Engineer: The target is a NIPSNAP domain-containing protein from Chloroflexota, possibly just one domain of it. The site spans a helical surface and the neighbouring strands, and the binder is a nanobody.

The target sequence: MAILQRRIFYGKVGKGAELIEHVRRMDAIMTDHGVVNSMKVLSDFNSGRTDRTDRIVVEFRYDSLSDMESVETQMLTEPGSQKDFDEFVAGLGELIHHSEVEHWRLHS

The starting nanobody: EVQLVESGGGLVQAGGSLRLSCAASGSLLEFALVGWYRQAPGKQRVVVASIGRYGGIYYSNSVKGRFTISRDNAKNTVYLQMNSLKPEDTAVYYCWLYDYTLKRYWGQGTQVTVSS

The predicted pose of the binder on its target:
Amino acid sequence: MAILQRRIFYGKVGKGAELIEHVRRMDAIMTDHGVVNSMKVLSDFNSGRTDRTDRIVVEFRYDSLSDMESVETQMLTEPGSQKDFDEFVAGLGELIHHSEVEHWRLHS
Amino acid sequence: EVQLVESGGGLVQAGGSLRLSCAASGSLLEFALVGWYRQAPGKQRVVVASIGRYGGIYYSNSVKGRFTISRDNAKNTVYLQMNSLKPEDTAVYYCWLYDYTLKRYWGQGTQVTVSS
């Protein structure tokens, strides 16, 4: 069962453009450590709510729960990628107030 | 704020066994990964083992076949069974968690000393 993971970043006022550029580092880190994933970056527009203008969504698709967990284990525990993701998370602290994660099953 | 409390460290002779425990103040089901790092004197912290929410397990090469990580979600506790201990396993062992927002939490550490 394919899985869609959505990482929802709630940007500080006026930080949306900077946040878009920052989240691209997630794909760059994964690629540098040999993980190919179809990452998509979405920005909220025209939703009729002012509290969502700096919200950025990053989507990852995985072939299964086990594939998702294998990638997460590699990225978050191996020394090179762990250091890179720690630096990425530190940079997020300057840009967001809050983040959330959603996991969706993809039905075909 | 999640809090982590390690226990089970101590002095043991080479070839012996110890079981480390790490109790979390919140539900382990809120975390993507949980595991153990160790830091030998004068060295950097390095990963020992991790276990994912869905049961994926990683061991460093230096502990494969000797250490077993497990988790008890009902008790919000992670275990590290350490068998066939060697002097090079001497270190402070740290429990850690990663949540799905990529935030990492550390315990205070527990000393493991393996004498020859």
């Amino acid at each position: 069962m394919a899985i869609l993971q959505r990482r929802i970043f709630y940007g500080k006022v006026g930080k949306g453009a900077e946040l878009i550029e920052h989240v691209r580092r997630m794909d760059a880190i994964m690629t540098d450590h040999g993980v190919v994933n179809s990452m998509k970056v979405l920005s909220d527009f025209n939703s009729g709510r002012t509290d969502r203008t700096d919200r950025i969504v990053v989507e990852f698709r995985y072939d299964s729960l086990s594939d998702m967990e294998s990638v997460e284990t590699q990225m978050l525990t191996e020394p090179g990628s762990q250091k890179d993701f720690d630096e990425f998370v530190a940079g997020l602290g300057e840009l967001i107030h809050h983040s959330e994660v959603e996991h969706w099953r993809l039905h075909s | 704020e999640v809090q982590l409390v390690e226990s089970g460290g101590g002095l043991v002779q080479a070839g012996g066994s110890l079981r480390l425990s790490c109790a979390a103040s919140g539900s382990l089901l809120e975390f993507a990964l949980v595991g153990w790092y160790r830091q030998a004197p004068g060295k950097q912290r390095v990963v020992v083992a991790s276990i994912g929410r869905y049961g994926g397990i990683y061991y460093s090469n230096s502990v494969k076949g000797r250490f077993t990580i497990s988790r008890d979600n009902a008790k919000n506790t992670v275990y590290l069974q350490m068998n066939s201990l060697k002097p090079e396993d001497t270190a402070v062992y740290y429990c850690w968690l990663y949540d799905y927002t990529l935030k990492r939490y550390w315990g205070q550490g527990t000393q493991v000393t393996v004498s020859s």

How do they meet?

Analyst: Every structure and outcome here is computed from models of the complex, not measured. Numbering runs sequentially along each chain, with no antibody scheme. The binder's CDR2 makes backbone hydrogen bonds to target Glu69. CDR3 reaches from target Arg7, Val101 and His103 on the strands to Leu76, Thr77, Asp86 and Val89 on the helices.

Engineer: With Ala32 to Gln, would the binder hold the target more firmly?

Analyst: No, less firmly, by prediction. This CDR1 alanine only grazes target Glu69 and Glu72. Glutamine hydrogen-bonds to target Arg7 and Glu72, but binder Leu33 and Leu102 lose some of their original packing, which may outweigh the gains.

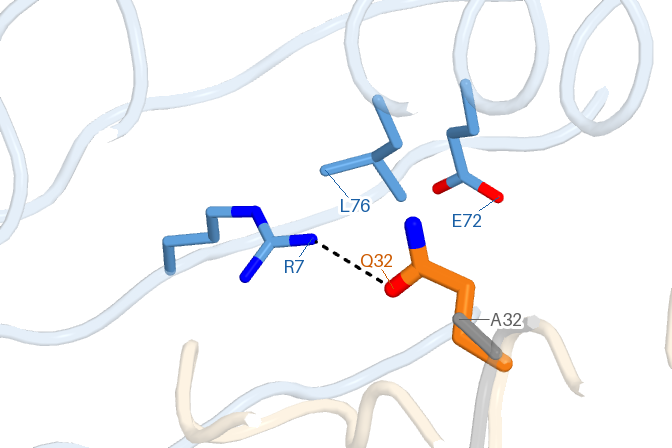
Ala32 to Gln, with the old side chain gray, the new one orange, and target Arg7, Glu72 and Leu76 blue. Dashes in these pictures mark polar contacts in a single prediction; the text goes by what most predictions agree on, which may be fewer bonds.

Engineer: So if I introduce Gly52 to Asn, does binding go down?

Analyst: Yes, predicted binding drops sharply. This CDR2 glycine lies just within reach of target Glu69. With asparagine, no reliable complex emerges, so there are no new contacts to explain the loss.

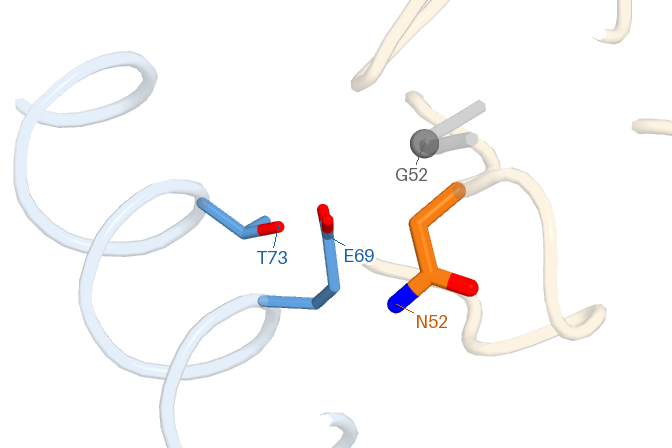
Gly52 to Asn, beside target Glu69 and Thr73.

Engineer: Do Arg53 to Leu and Tyr100 to Asn improve the fit?

Analyst: No, modelled binding worsens. Both positions keep their backbone hydrogen bonds, but asparagine in CDR3 loses the tyrosine's packing against target His103. The ring may matter, though this step cannot separate the mutations.

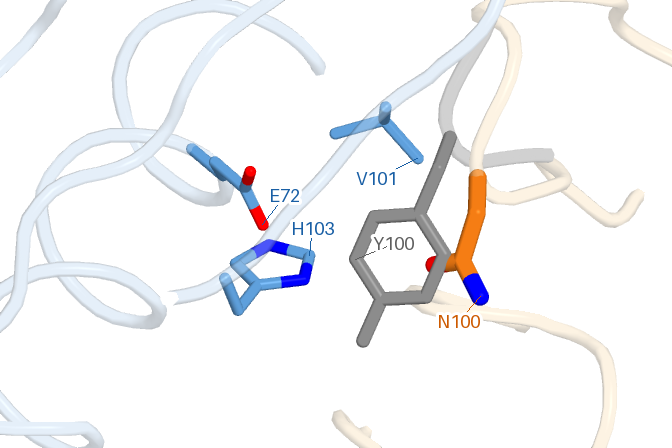
Tyr100 to Asn, with target Glu72, Val101 and His103.

Engineer: Is the binder improved by Gly56 to Tyr with Thr101 to Ile?

Analyst: It appears not; predicted binding worsens. In CDR2, Tyr56 adds packing against target Glu69, Ser70 and Thr73, while Ile101 in CDR3 stays peripheral. Binder Tyr100 loses target His103, however, and binder Leu102 loses target Leu76. Neither mutation can be blamed alone.

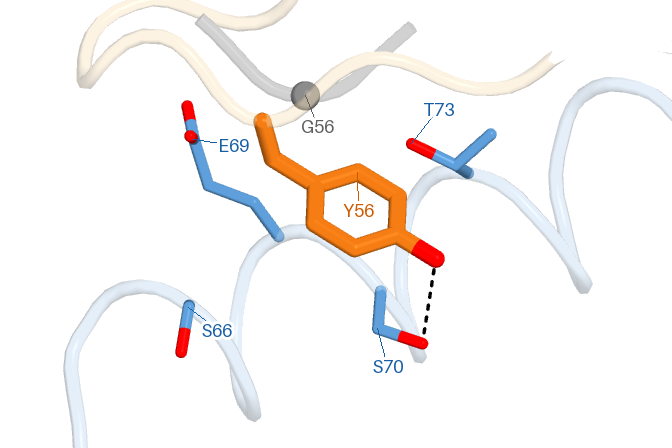
Gly56 to Tyr, with target Ser66, Glu69, Ser70 and Thr73.

Engineer: Would Trp96 to His with Tyr98 to Glu give a firmer hold?

Analyst: No, a far weaker one is predicted, with no dependable placement. In the running best, these CDR3 rings rest on target Thr77 and Leu76 respectively, and Tyr98 hydrogen-bonds to target Asp86. Shrinking the rings' nonpolar surface while bringing an acid near Asp86 is plausibly costly.

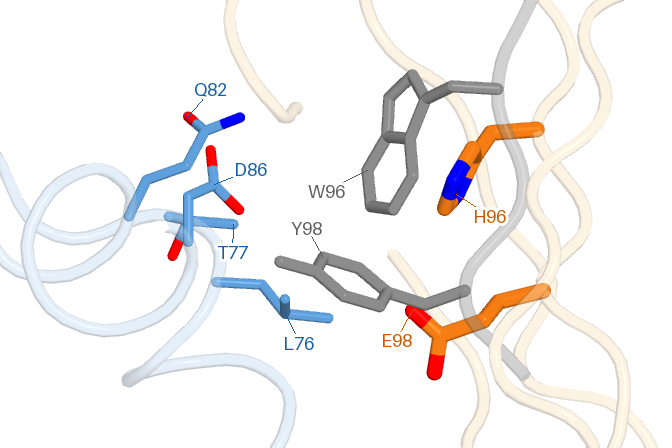
Trp96 to His and Tyr98 to Glu, with target Leu76, Thr77, Gln82 and Asp86.

Engineer: If I introduce Tyr54 to Pro and Gly56 to Pro, does binding fall?

Analyst: Yes, steeply in the prediction, which leaves the docking uncertain. Both original residues make backbone hydrogen bonds to target Glu69, and Tyr54 also covers target Leu65. Proline lacks an amide hydrogen and restricts the backbone, so the pair probably disrupts this grip.

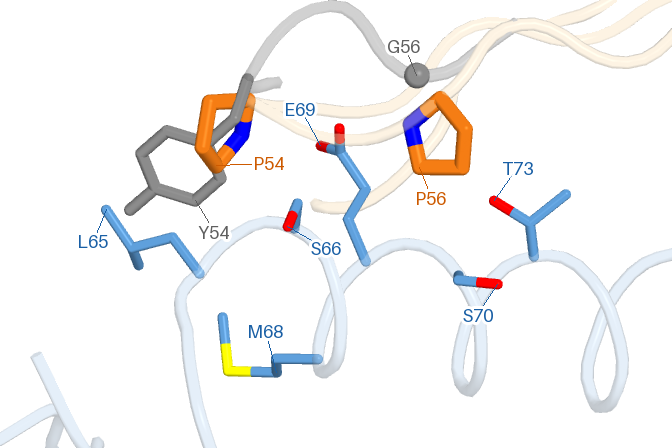
Tyr54 to Pro and Gly56 to Pro, laid onto the earlier design's pose, with target Leu65, Glu69 and Thr73.

Engineer: Does Thr101 to Val improve complementarity?

Analyst: No, computed binding is much worse, with no trustworthy arrangement. The binder's threonine only brushes target Arg7, Ser99 and Val101. Those contacts don't explain why exchanging a hydroxyl for a methyl costs so much.

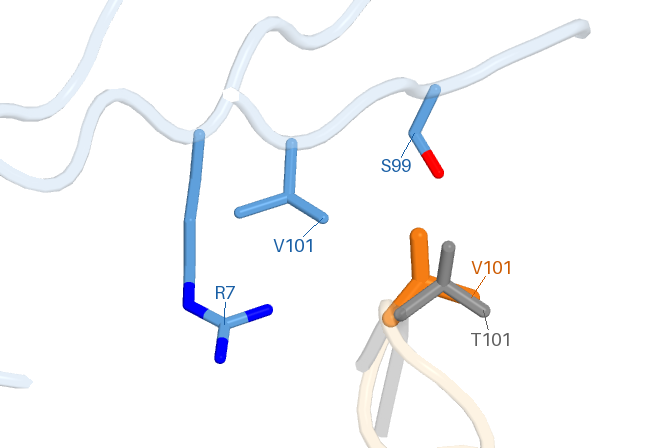
Binder Thr101 to Val, near target Arg7, Ser99 and Val101.

Engineer: Is the design improved by Gly56 to Phe with Leu102 to Arg?

Analyst: It appears not; predicted binding falls a long way, and the complex is unresolved. Gly56 bonds to target Glu69, while Leu102 sits against target Arg7, Leu76 and Val89. A positive charge seems ill suited to those hydrophobic and basic neighbours, though the phenylalanine may contribute.

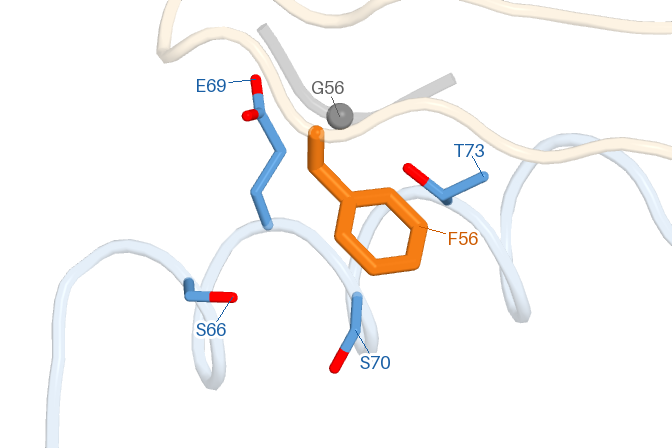
Gly56 to Phe, with target Ser66, Glu69, Ser70 and Thr73.

Engineer: With Gly56 to Ser, would the binder hold on more firmly?

Analyst: No, less firmly in the model. Serine hydrogen-bonds to target Glu69, as the glycine backbone does, and adds packing there. Elsewhere, binder Leu102 trades target Leu76 and Val89 for Phe85, so the cost may lie away from the mutation.

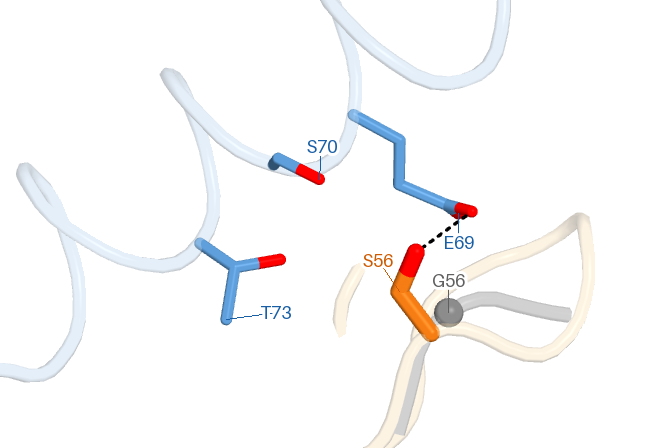
Gly56 to Ser, beside target Glu69, Ser70 and Thr73.

Engineer: And if I introduce Arg104 to Asn, does binding go down?

Analyst: Yes, it is predicted to drop. This CDR3 arginine forms a salt bridge with target Asp86, which the shorter, neutral asparagine scarcely reaches. Binder Tyr98 also loses its hydrogen bond to that acid. The charge pairing seems worth keeping.

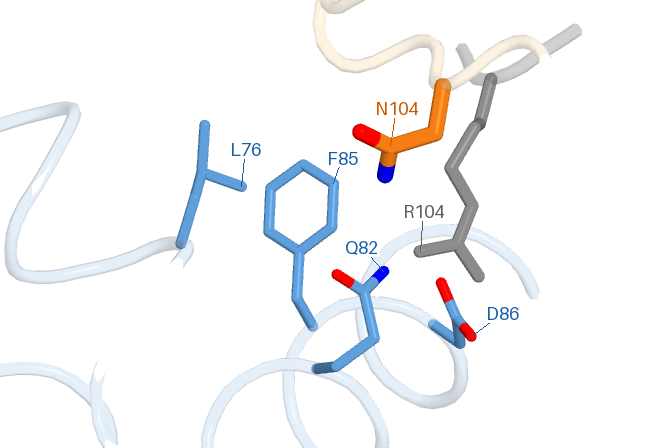
Arg104 to Asn, with target Leu76, Gln82, Phe85 and Asp86.

Engineer: Does Gly52 to Glu make a better match with the target?

Analyst: No, predicted binding is about unchanged. Where glycine makes little contact, glutamate hydrogen-bonds to target Thr73. It also sits near the like charges of target Glu69 and Glu72, and binder Arg53 and Gly55 lose their backbone bonds to Glu69. These effects may cancel, and the starting design remains the running best.

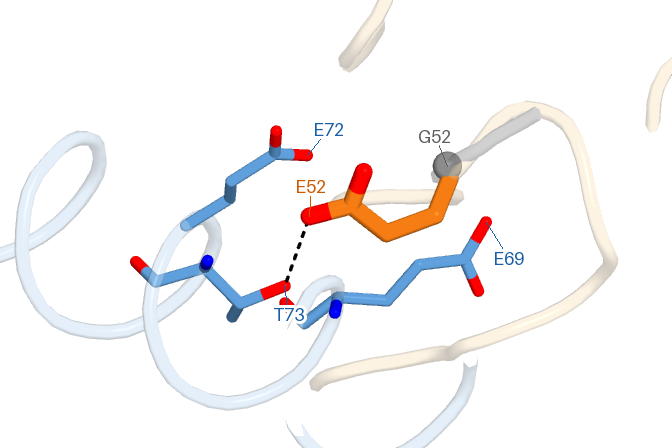
Gly52 to Glu, with target Glu69, Glu72 and Thr73.

Engineer: Is the binder improved by Gly52 to Ser with Tyr98 to Asp?

Analyst: It appears not; modelled binding is far worse, with no convincing placement. Aspartate removes the ring lying on target Leu76 and could repel target Asp86, but the serine near target Glu69 could equally be responsible.

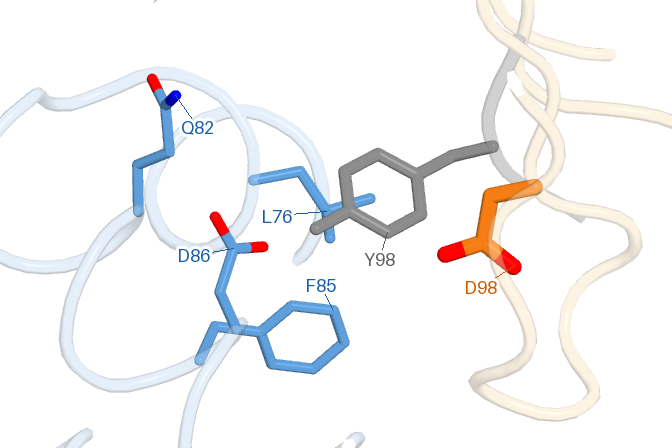
Tyr98 to Asp, with target Leu76, Gln82, Phe85 and Asp86.

Engineer: Would Tyr54 to Lys with Tyr100 to Ser tighten the hold?

Analyst: No, the expected hold is far weaker, and no clear binding mode emerges. Tyr54 lies against target Leu65 and Glu69, and Tyr100 against target Val101 and His103. Removing aromatic packing from both loops probably costs too much.

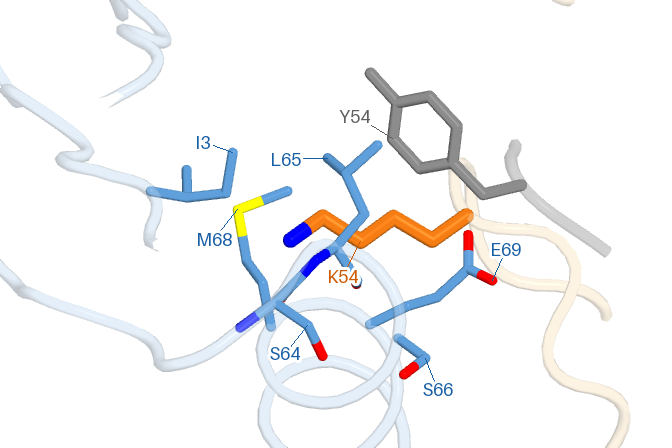
Tyr54 to Lys, laid onto the earlier design's pose, with target Leu65, Met68 and Glu69.

Engineer: If I introduce Leu102 to Ser, does binding drop?

Analyst: Yes, heavily, and the prediction cannot place the binder reliably. Small, polar serine is unlikely to replace leucine's contacts with target Arg7, Leu76 and Val89. This single mutation suggests that position 102 is a hydrophobic anchor.

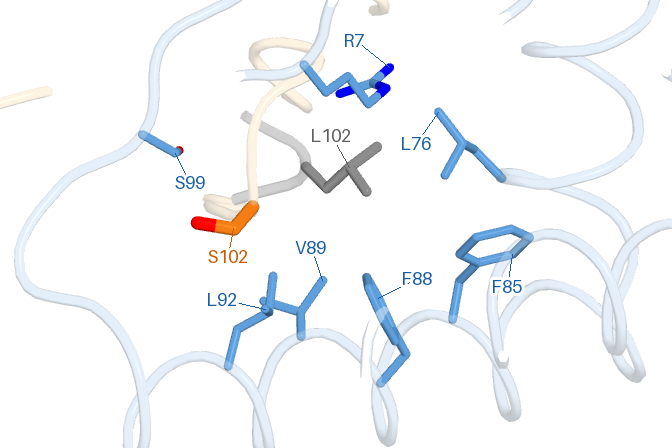
Leu102 to Ser, laid onto the earlier design's pose, with target Arg7, Leu76, Phe85 and Val89.

Engineer: Does Tyr98 to Thr improve complementarity?

Analyst: Yes, predicted binding improves, and this becomes the running best. Threonine gives up the hydrogen bond to target Asp86 and most contact with Leu76, and binder Tyr37 loses its bond to target Gln82. However, binder Arg104 now bonds to the backbone of target Leu76, and framework Val47 meets target Thr77 and Pro79. A smaller residue may let its neighbours settle better.

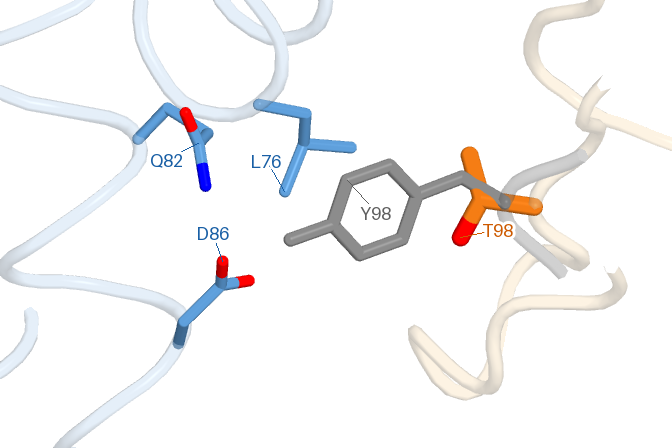
Tyr98 to Thr, with target Leu76, Gln82 and Asp86.

Engineer: Keeping Thr98, is the binder improved by Gly52 to Ser?

Analyst: It appears not; computed binding is far worse, with no credible complex. Serine is therefore damaging even without Asp98. The glycine's faint contact with target Glu69 doesn't explain this, and size alone cannot, since glutamate is tolerated in the starting design.

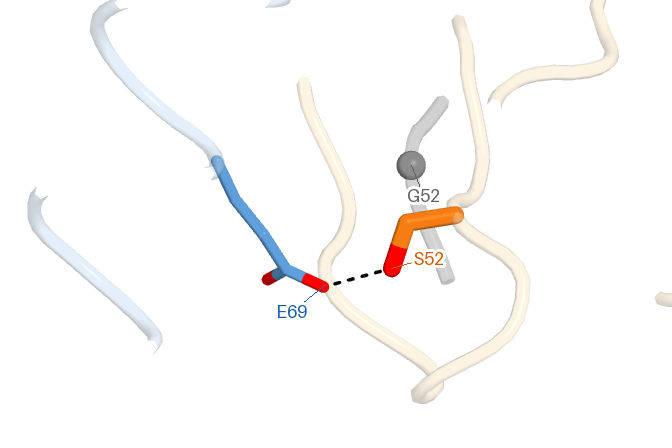
Gly52 to Ser, beside target Glu69.

Engineer: With Gly56 to Tyr and Leu102 to Trp, would the binder hold more firmly?

Analyst: Yes, more firmly by prediction, and both join the running best. Tryptophan keeps leucine's partners and extends to target Phe9, Met26, Phe85, Phe88 and Leu92, apparently filling a hydrophobic pocket. Tyr56 keeps the backbone bond to target Glu69 and lies along Glu69, Ser70 and Thr73. Since Tyr56 also appears in an earlier losing pair, tryptophan is the likelier driver, but no step isolates it.

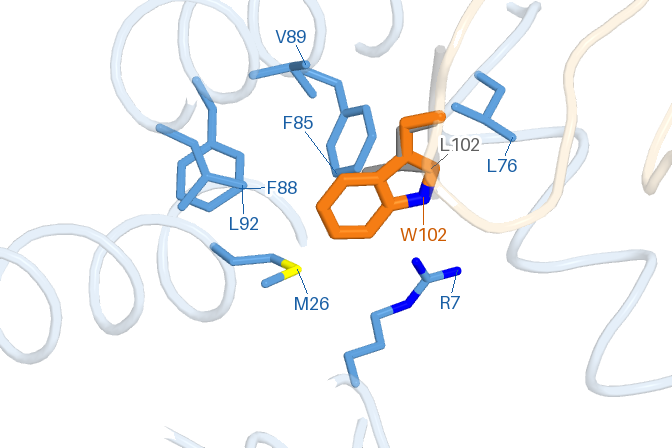
Leu102 to Trp, with target Arg7, Met26, Leu76, Phe85, Phe88, Val89 and Leu92.

Engineer: So if I now introduce Thr98 to Ile, does binding go down?

Analyst: No, predicted binding goes up, and Ile98 is carried forward. Isoleucine presses against target Leu76, which threonine only skims, and binder Arg104 gains contact with target Gln82. It keeps threonine's branching near the backbone while adding nonpolar surface, which plausibly suits the leucine.

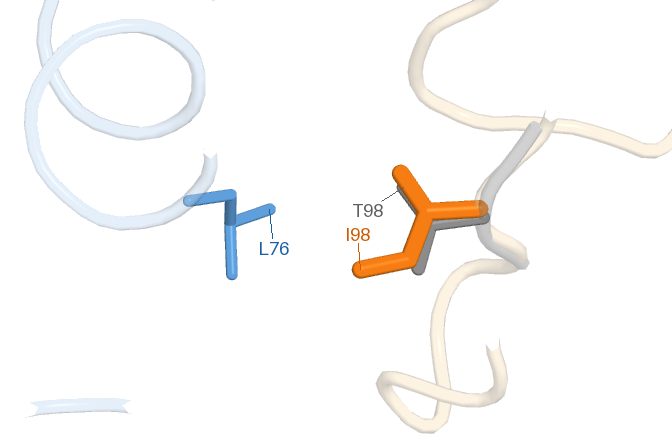
Thr98 to Ile, beside target Leu76.

Engineer: Does Ile98 to Met improve the fit?

Analyst: No, modelled binding worsens, so Ile98 stays. Both side chains rest against target Leu76, so the contacts don't explain the difference. Methionine's greater flexibility may be a cost.

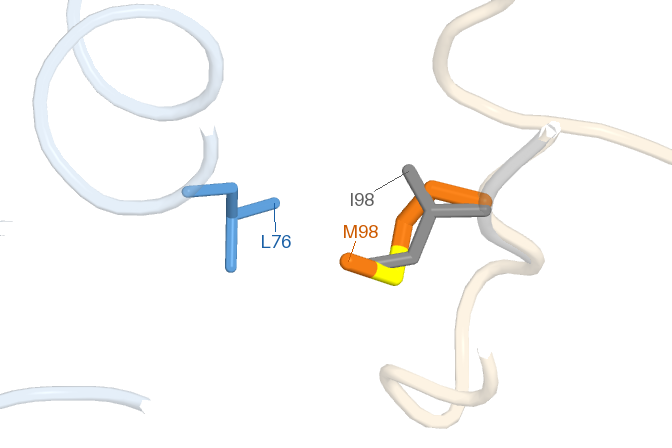
Ile98 to Met, beside target Leu76.

Engineer: Which design is best overall?

Analyst: The one carrying Gly56 to Tyr, Tyr98 to Ile and Leu102 to Trp. It is predicted to bind far better than the start, with a confidently modelled interface.

Its sequence: EVQLVESGGGLVQAGGSLRLSCAASGSLLEFALVGWYRQAPGKQRVVVASIGRYGYIYYSNSVKGRFTISRDNAKNTVYLQMNSLKPEDTAVYYCWLIDYTWKRYWGQGTQVTVSS

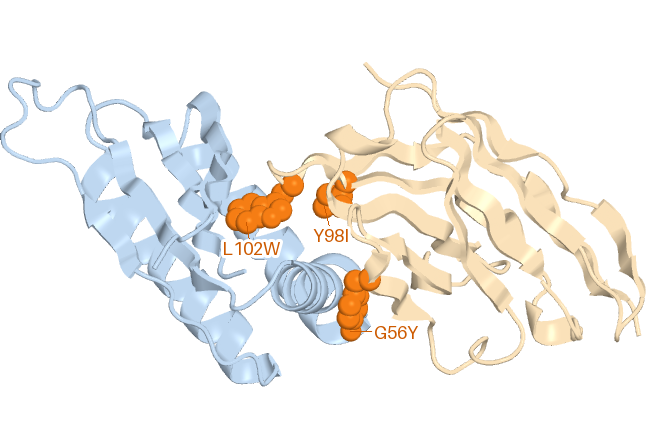
The final complex, with the target pale blue, the binder pale orange and the side chains that differ from the start as orange spheres.

Engineer: What does this target want from a binder?

Analyst: The predictions favor a large hydrophobic side chain at binder position 102, in the pocket around target Phe85 and Val89, and a compact, branched, nonpolar one at 98 against target Leu76. They favor Arg104 paired with target Asp86, and a CDR2 backbone able to hydrogen-bond to target Glu69. The best design also sets binder Tyr54 on target Leu65, Tyr56 on Thr73, Trp96 on Thr77 and Tyr100 on His103, though the evidence for these aromatics comes only from paired mutations.

The predictions also favor keeping binder Gly52 and Thr101, despite their slight contacts. They argue against serine at 56 or 102 and glutamine at 32 and, less directly, against prolines in CDR2, acids at 98 and arginine at 102. An added hydrogen bond is no assurance of better predicted binding when packing elsewhere gives way.